# A nanobody against ribonuclease P protein

The target is the ribonuclease P protein component of Vesicomyosocius okutanii subsp. Calyptogena okutanii.

Target sequence: MSFRLTRNLRVLKPFDYKTIFKHGKIIKGQYWQVLARKIDTPEPRLGLAISKKVHRLAIDRNKTKRIARETFRTHQNDLNHWEFIVMAEHSKPAKNSIMTNDLLHLFKKIITY

Starting nanobody, numbered sequentially: EVQLLESGGGEVQPGGSLRLSCAASGFTFSKAFLSWYRQAPGKQREWVSTILSNGTTYYAESVKGRFTISRDNAKNTLYLQMSSLRAEDTAVYYCAKLAVSYELQPIEFDSWGQGTLVTVKP

The two are predicted to dock like this:
């Protein structure tokens, strides 16, 4: 049995926060706010900014993080050449499908801009 | 109307410290993304730091480790604690509120303060 190092879990380039805050785009939804920047490399990147100040309960934060990661992962082929910072809005988390659809709507608005 | 008022600037020796404040009104402060920018004489305005509504912070590389952005949602006030100040930090410092809407838009500021001057003297 061999162990593999999963390359998809490694970030080879750090986020360029200067560029995203200078040249990026922003949109909010009902449950999310998303900052986005087009990038020259094909692999999309995801950063999460979900804190105790928005969701005090750890279970709510973990649910929100999982939804964001899963939505990104399952649609990543459509997100090529983009990097995103995703944060939760100041609202209580809703059903997974509602939050997923809200975030997917924001991703689709970003990539068709 | 949105109002942003910076204060706390002044003259300081190299290596010194200053704390800038930005009193805000006319919007829901706790939900806003807020930034500090600075403009040195003859230069373009440059980004210094951003704090998101969730408290997450980001810094320009030139100030990382020396400057700390923070917010007090109860007092509707944004802060910039500056330490280890250098001559290149001399500038007018502006606080700004990022425009955020349900429509996708470039990062723009719908409000700026008037600025507060920071001078680092030899």
């Amino acid at each position: 049995m061999s162990f593999r190092l999963t390359r998809n879990l490694r970030v080879l380039k750090p986020f360029d926060y200067k560029t995203i805050f200078k040249h990026g785009k922003i949109i909010k939804g009902q449950y999310w706010q998303v900052l986005a920047r087009k990038i020259d490399t094909p692999e999309p990147r995801l950063g999460l900014a979900i804190s105790k100040k928005v969701h005090r309960l750890a279970i709510d934060r973990n649910k929100t993080k999982r939804i964001a990661r899963e939505t990104f992962r399952t649609h990543q082929n459509d997100l090529n050449h983009w990097e995103f910072i995703v944060m939760a809005e100041h609202s209580k988390p809703a059903k997974n499908s509602i939050m997923t659809n809200d975030l997917l709507h924001l991703f689709k608005k970003i990539i068709t801009y | 109307e949105v109002q942003l008022l910076e204060s706390g600037g002044g003259e300081v020796q190299p290596g010194g410290s200053l704390r800038l404040s930005c009193a805000a009104s006319g919007f829901t402060f706790s939900k806003a993304f807020l930034s500090w920018y600075r403009q040195a004489p003859g230069k373009q305005r440059e980004w210094v730091s951003t704090i998101l509504s969730n408290g997450t912070t980001y810094y320009a590389e030139s100030v990382k480790g020396r400057f700390t952005i923070s917010r007090d949602n109860a007092k509707n006030t944004l802060y910039l604690q500056m330490s280890s100040l250098r001559a290149e930090d001399t500038a007018v410092y502006y606080c700004a509120k990022l425009a955020v809407s349900y429509e996708l838009q470039p990062i723009e500021f719908d409000s700026w303060g008037q600025g507060t001057l920071v001078t680092v003297k030899p």

All structures and outcomes here are computed predictions, not laboratory measurements.

## CDR2 and the CDR3 strand

Q: In step 1, does the binder with S to D at position 53 and Y to L at position 102 bind less well than the start?

A: Yes, it is predicted to bind less well, so the start remains the parent sequence. Binder S53 grazes target Q33, and Y102 rests against target K28 and G29. The variant cannot be placed reliably, so contacts cannot explain the loss.

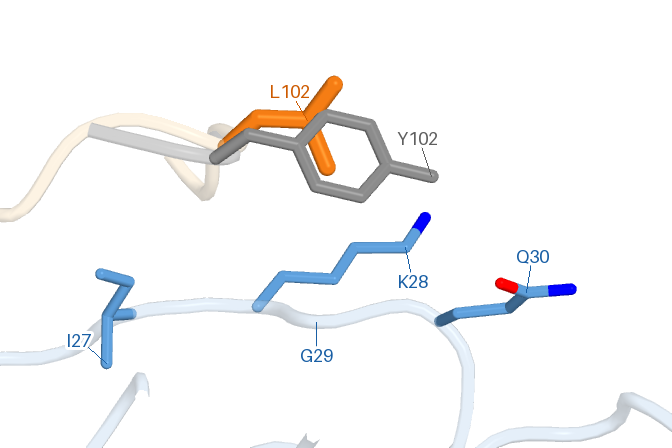
Y to L at position 102 beside target I27, K28, G29 and Q30, with the old side chain gray, the new orange and target residues blue. Here and below, any dashes link polar atoms that lie close in one sampled model; a bond that most other predictions lack is treated as absent in the text.

Q: In step 2, would G to P at position 55 strengthen the grip?

A: No, predicted binding stays roughly level, and G stays. It only brushes target K53, and P finds no lasting partner.

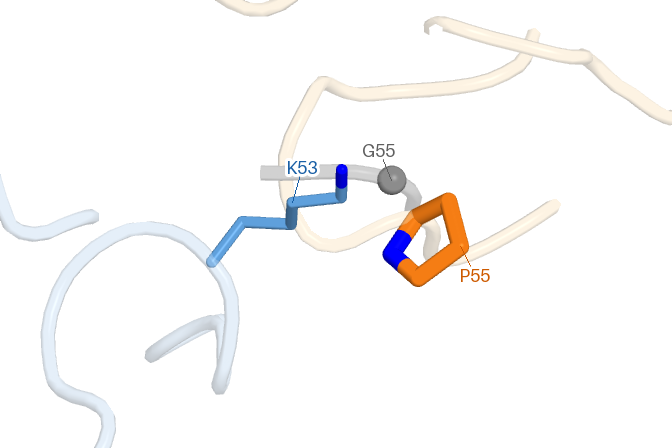
G to P at position 55, near target K53.

Q: In step 3, does L to V at position 104 make a better or worse binder?

A: A better one, as modelled, and it becomes the parent sequence. V keeps the contacts with target K25, I27, I110 and Y113 and adds K109, although binder I107 leaves target L35. The shorter, branched side chain may fit more snugly among these hydrophobic groups and lysine stems.

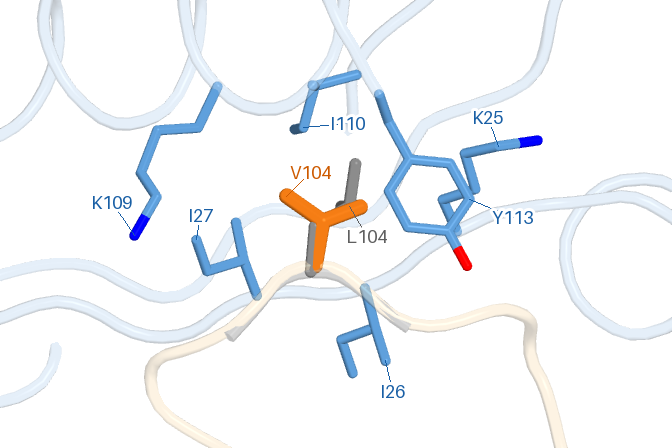
L to V at position 104, among target K25, I27, K109, I110 and Y113.

Q: In step 4, does L to F at position 52 weaken binding?

A: No, predicted binding is comparable, and L stays. Both touch target M87, and the ring also reaches target F21 and L35. Extra contacts need not bring a gain.

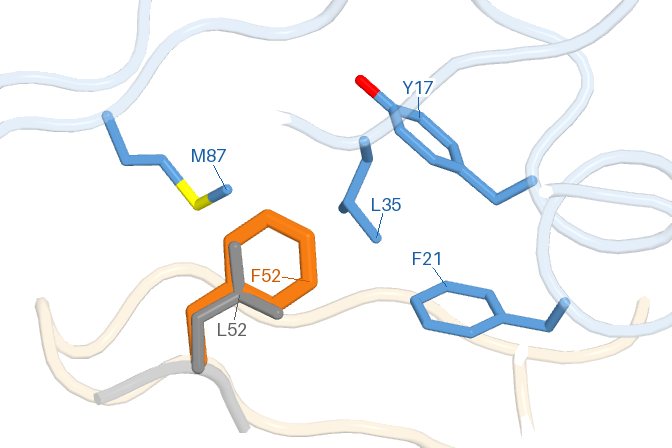
L to F at position 52, with target Y17, F21, L35 and M87.

Q: In step 5, would V to M at position 104 with I to L at position 107 tighten the grip?

A: No, the predicted grip is far weaker, and both are dropped. In the parent sequence, V104 sits by target I27 and I110, while I107 lies against target F21 and I26 and shares a backbone hydrogen bond with target G24. Both mutations remove branching next to the backbone, which might loosen the strand, but there is no trustworthy model of the variant to check.

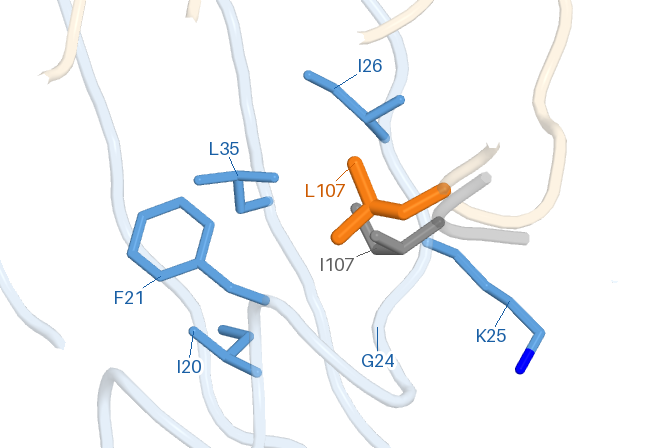
I to L at position 107, with target F21, G24, K25 and I26.

Q: In step 6, is the binder better or worse with N to S at position 54 and S to Q at position 101?

A: Far worse in the prediction, so neither is kept. Binder N54 hydrogen-bonds to target A49 and S51, and S101 pairs backbones with target K28. The variant's placement is uncertain, and neither mutation can be singled out.

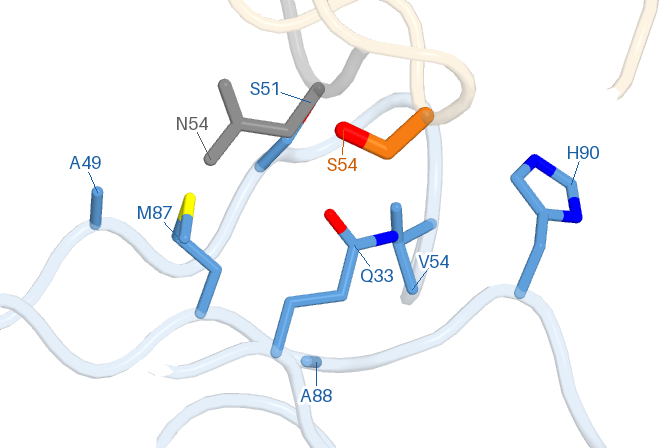
N to S at position 54, with target A49, S51, V54 and M87.

Q: In step 7, does the variant with T to V at position 56 and V to I at position 100 bind less well?

A: No, it is predicted to bind better and becomes the parent sequence. V56 settles against target A49, which T only skims. I100 keeps target I26 and K28 and adds I27 and Q33. Both add nonpolar surface, a plausible source of the gain, though their shares are unknown.

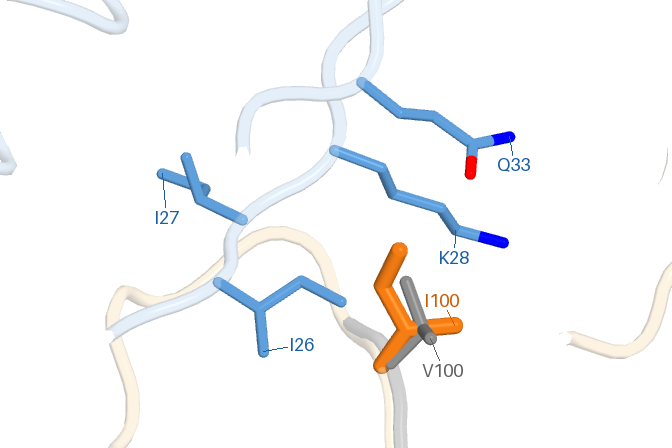
V to I at position 100, with target I26, I27, K28 and Q33.

## The target's sheet and its edges

Q: In step 8, would L to F at position 52 with S to T at position 53 strengthen binding?

A: No, predicted binding weakens, and the parent sequence stands. F52 reaches beyond target M87 to F21, L35 and A49, while position 53 still only grazes M87. Binder Y58 loses target I85, and I100 loses target I27 and Q33, suggesting that the added bulk shifts neighboring contacts.

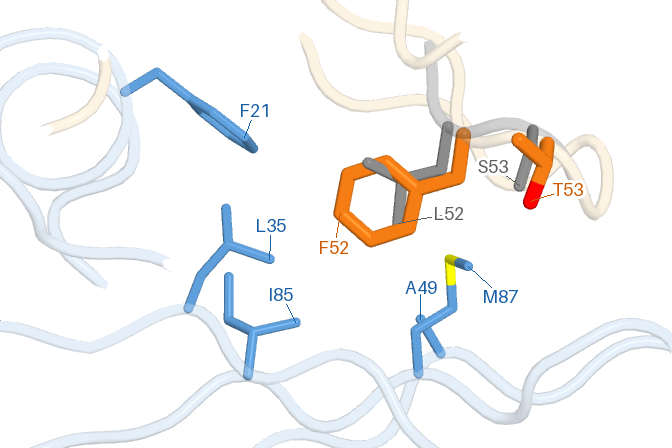
L to F at position 52 and S to T at position 53, with target F21, L35, A49 and M87.

Q: In step 9, does E to V at position 103 help or hurt?

A: Neither; predicted binding is comparable, and E stays. Its salt bridge to target K109 gives way to glancing contact with target I26 and I27, so that charge pair seems dispensable.

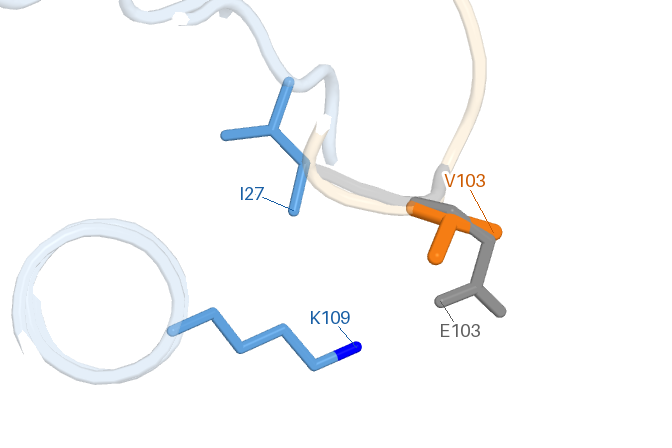
E to V at position 103, with target I27 and K109.

Q: In step 10, does N to S at position 54 alone weaken binding?

A: Yes, modelled binding is weaker, so N stays. S keeps the bond from its backbone to target S51, but loses the hydrogen bond to the target's A49 backbone and contact with V54 and M87. It is probably too short to replace the amide.

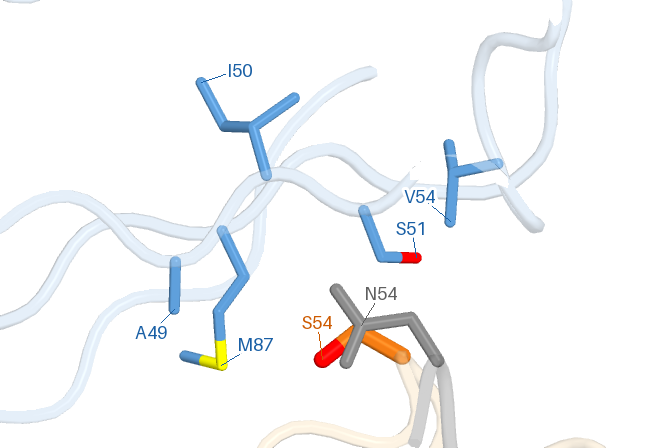
N to S at position 54, beside target A49, S51, V54 and M87.

Q: In step 11, would L to F at position 52 with S to T at position 101 improve the grip?

A: No, the computed grip weakens, and both are dropped. T101 preserves the backbone bond to target K28. F52 again adds target F21, L35 and A49, while binder Y58 loses target I85. The ring was neutral in an earlier parent sequence, so the cost could lie in T101 or the combination.

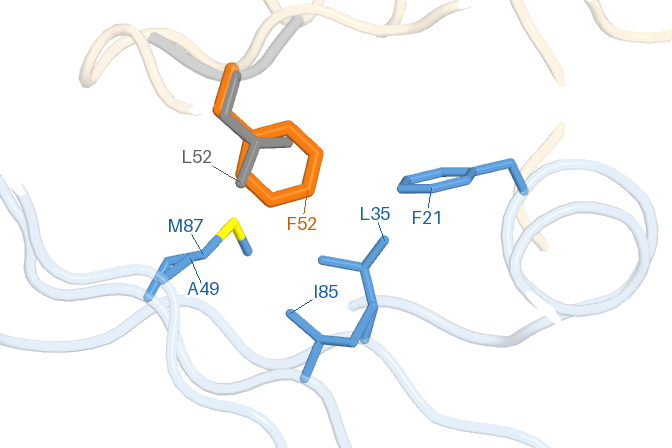
L to F at position 52, with target F21, L35, A49, I85 and M87.

Q: In step 12, do S to T at position 53 and N to S at position 54 make a better or worse binder?

A: A far worse one, by prediction, and neither is kept. T53 gains a hydrogen bond to target Q33, but S54 lacks the one to target A49. Binder Y58 and I100 also lose contacts, as in step 8, which may compound the cost of S54.

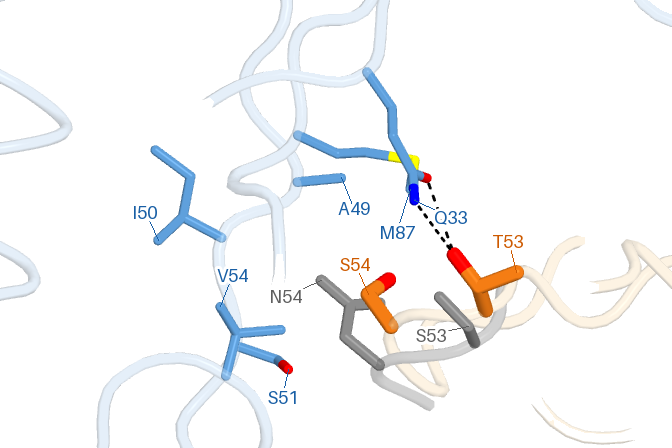
S to T at position 53 and N to S at position 54, with target Q33, A49 and S51.

Q: In step 13, does the variant with L to F at position 52 and F to W at position 109 bind less well?

A: No, it is expected to bind about as well, and the parent sequence stands. Binder F109 skims target F21, whereas W lies against it and hydrogen-bonds to its backbone. F52 adds target F21, L35, A49 and I85. The contacts do not explain why no gain follows.

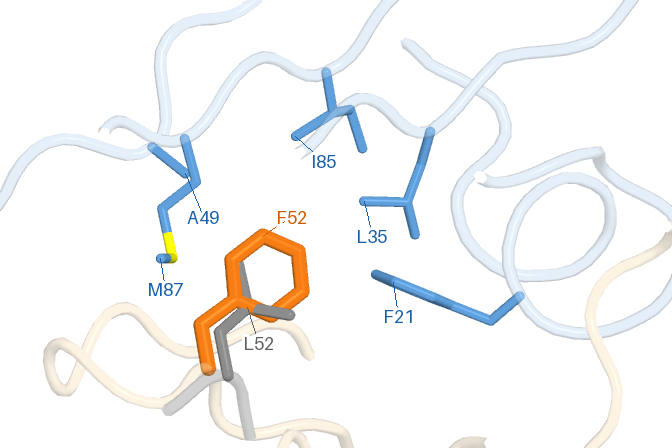
L to F at position 52, among target F21, L35, A49, I85 and M87.

## Around target A49 and I27

Q: In step 14, would N to H at position 54 strengthen binding?

A: No, predicted binding is far weaker, and N stays. H touches target S51 but makes neither of N's hydrogen bonds, and binder Y37 loses its bond to the target's F21 backbone. The ring, though polar, apparently cannot reproduce the amide's geometry.

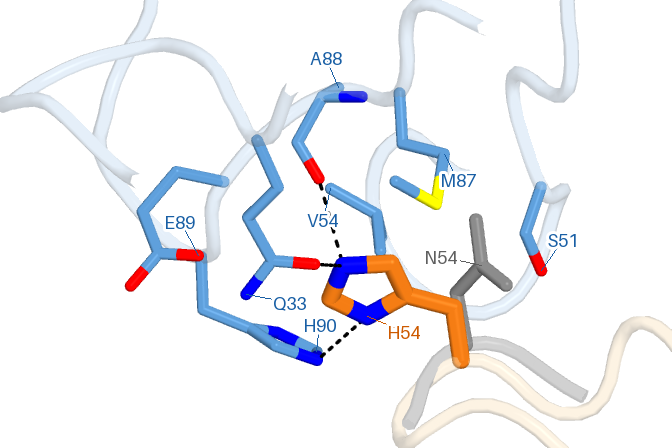
N to H at position 54, with target S51, V54 and M87.

Q: In step 15, is the binder better or worse with N to L at position 54 and V to L at position 104?

A: Far worse, as computed, and both are dropped. L54 touches target V54, but its side chain cannot hydrogen-bond. L104 gives up target K109, undoing step 3. Both probably contribute.

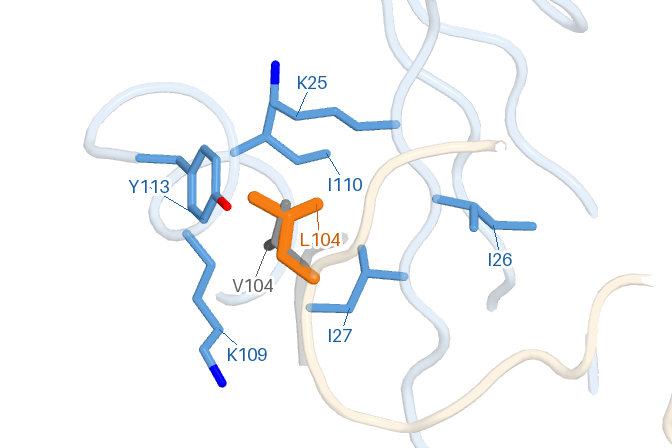
V to L at position 104, with target I27, K109, I110 and Y113.

Q: In step 16, do V to I at position 56 and I to F at position 100 weaken binding?

A: Yes, greatly in the prediction, so neither is kept. I56 extends from target A49 to I50 and S51, while F100 holds target I26 and Q33 but loses I27 and K28. The ring may fit this strand poorly, though neither mutation is tested alone.

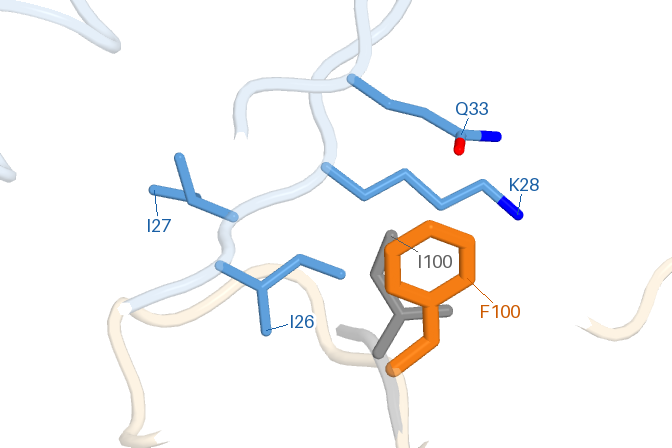
I to F at position 100, with target I26, I27, K28 and Q33.

Q: In step 17, would N to D at position 54 with V to L at position 104 tighten the grip?

A: No, the modelled grip is far weaker, and the parent sequence stands. D resembles N in shape but lacks its side-chain hydrogen-bond donor, which likely explains the lost bond to the target's A49 backbone. L104 again loses target K109, so D cannot take all the blame.

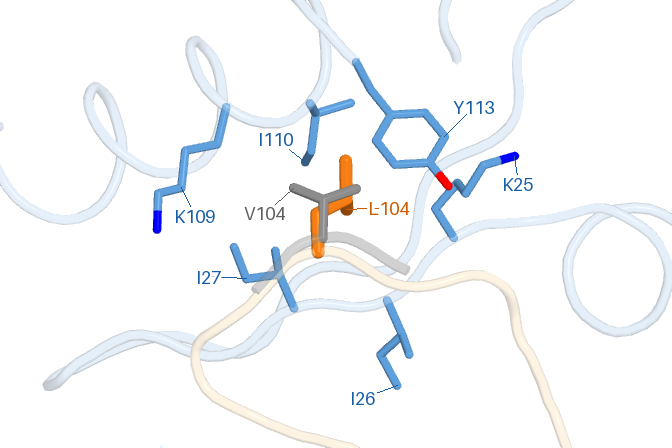
V to L at position 104, beside target K25, I27, K109 and Y113.

## Around target F21 and I26

Q: In step 18, does T to S at position 50 make a better or worse binder?

A: A worse one, by prediction, so T stays. Both contact target F21, leaving no obvious cause. The methyl group of T may fill space against that ring.

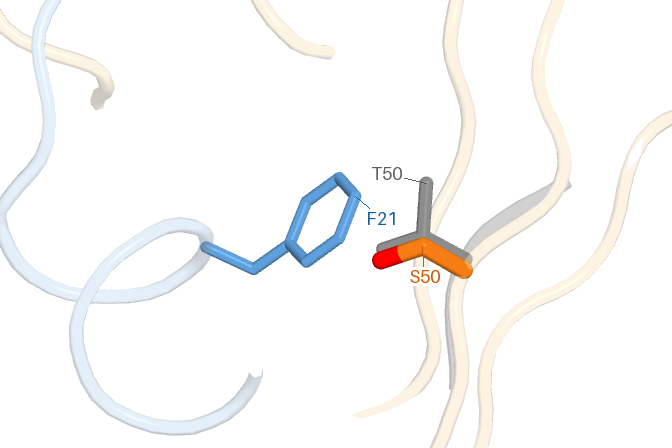
T to S at position 50, with target F21.

Q: In step 19, does A to T at position 99 weaken binding?

A: No, predicted binding is about equal, and A stays. It brushes target I26, while T has no stable partner. Binder E103 loses its salt bridge to target K109, again suggesting that the pair matters little.

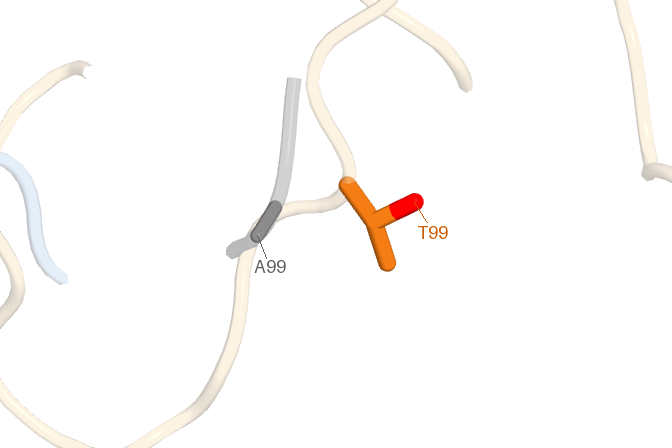
A to T at position 99, with no target residue close enough to draw.

## The whole interface

The best design comes from step 7 and carries T to V at position 56, V to I at position 100 and L to V at position 104. It is predicted to bind far better than the start, with moderate confidence in the modelled interface.

Final sequence: EVQLLESGGGEVQPGGSLRLSCAASGFTFSKAFLSWYRQAPGKQREWVSTILSNGVTYYAESVKGRFTISRDNAKNTLYLQMSSLRAEDTAVYYCAKLAISYEVQPIEFDSWGQGTLVTVKP

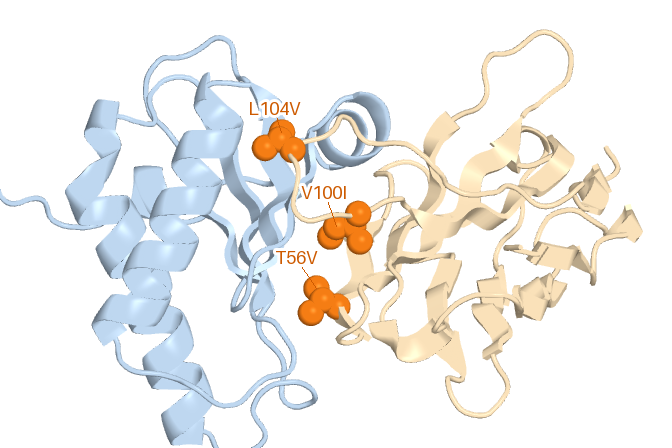
The final complex, with the target pale blue, the binder pale orange and side chains that differ from the start as orange spheres.

The predictions favor a CDR3 whose S101, Q105 and I107 pair backbones with target K28, I26 and G24, supported by branched aliphatic side chains: I at 100, V at 104 and I at 107. In CDR2, they favor N at 54 to hydrogen-bond with the target's A49 backbone, alongside a compact V at 56, whose benefit is seen only together with I100. Binder W47, T50 and Y58 surround target F21, with T preferred over S at 50, and binder F33 covers target I26, Q33 and M87.

They argue against replacing binder N54, returning to L at 104, or enlarging positions 56 and 100 together. F at 52 adds contacts without improving predicted binding in any variant tried. Overall, the predictions reward close fit and well-placed hydrogen bonds more than added bulk.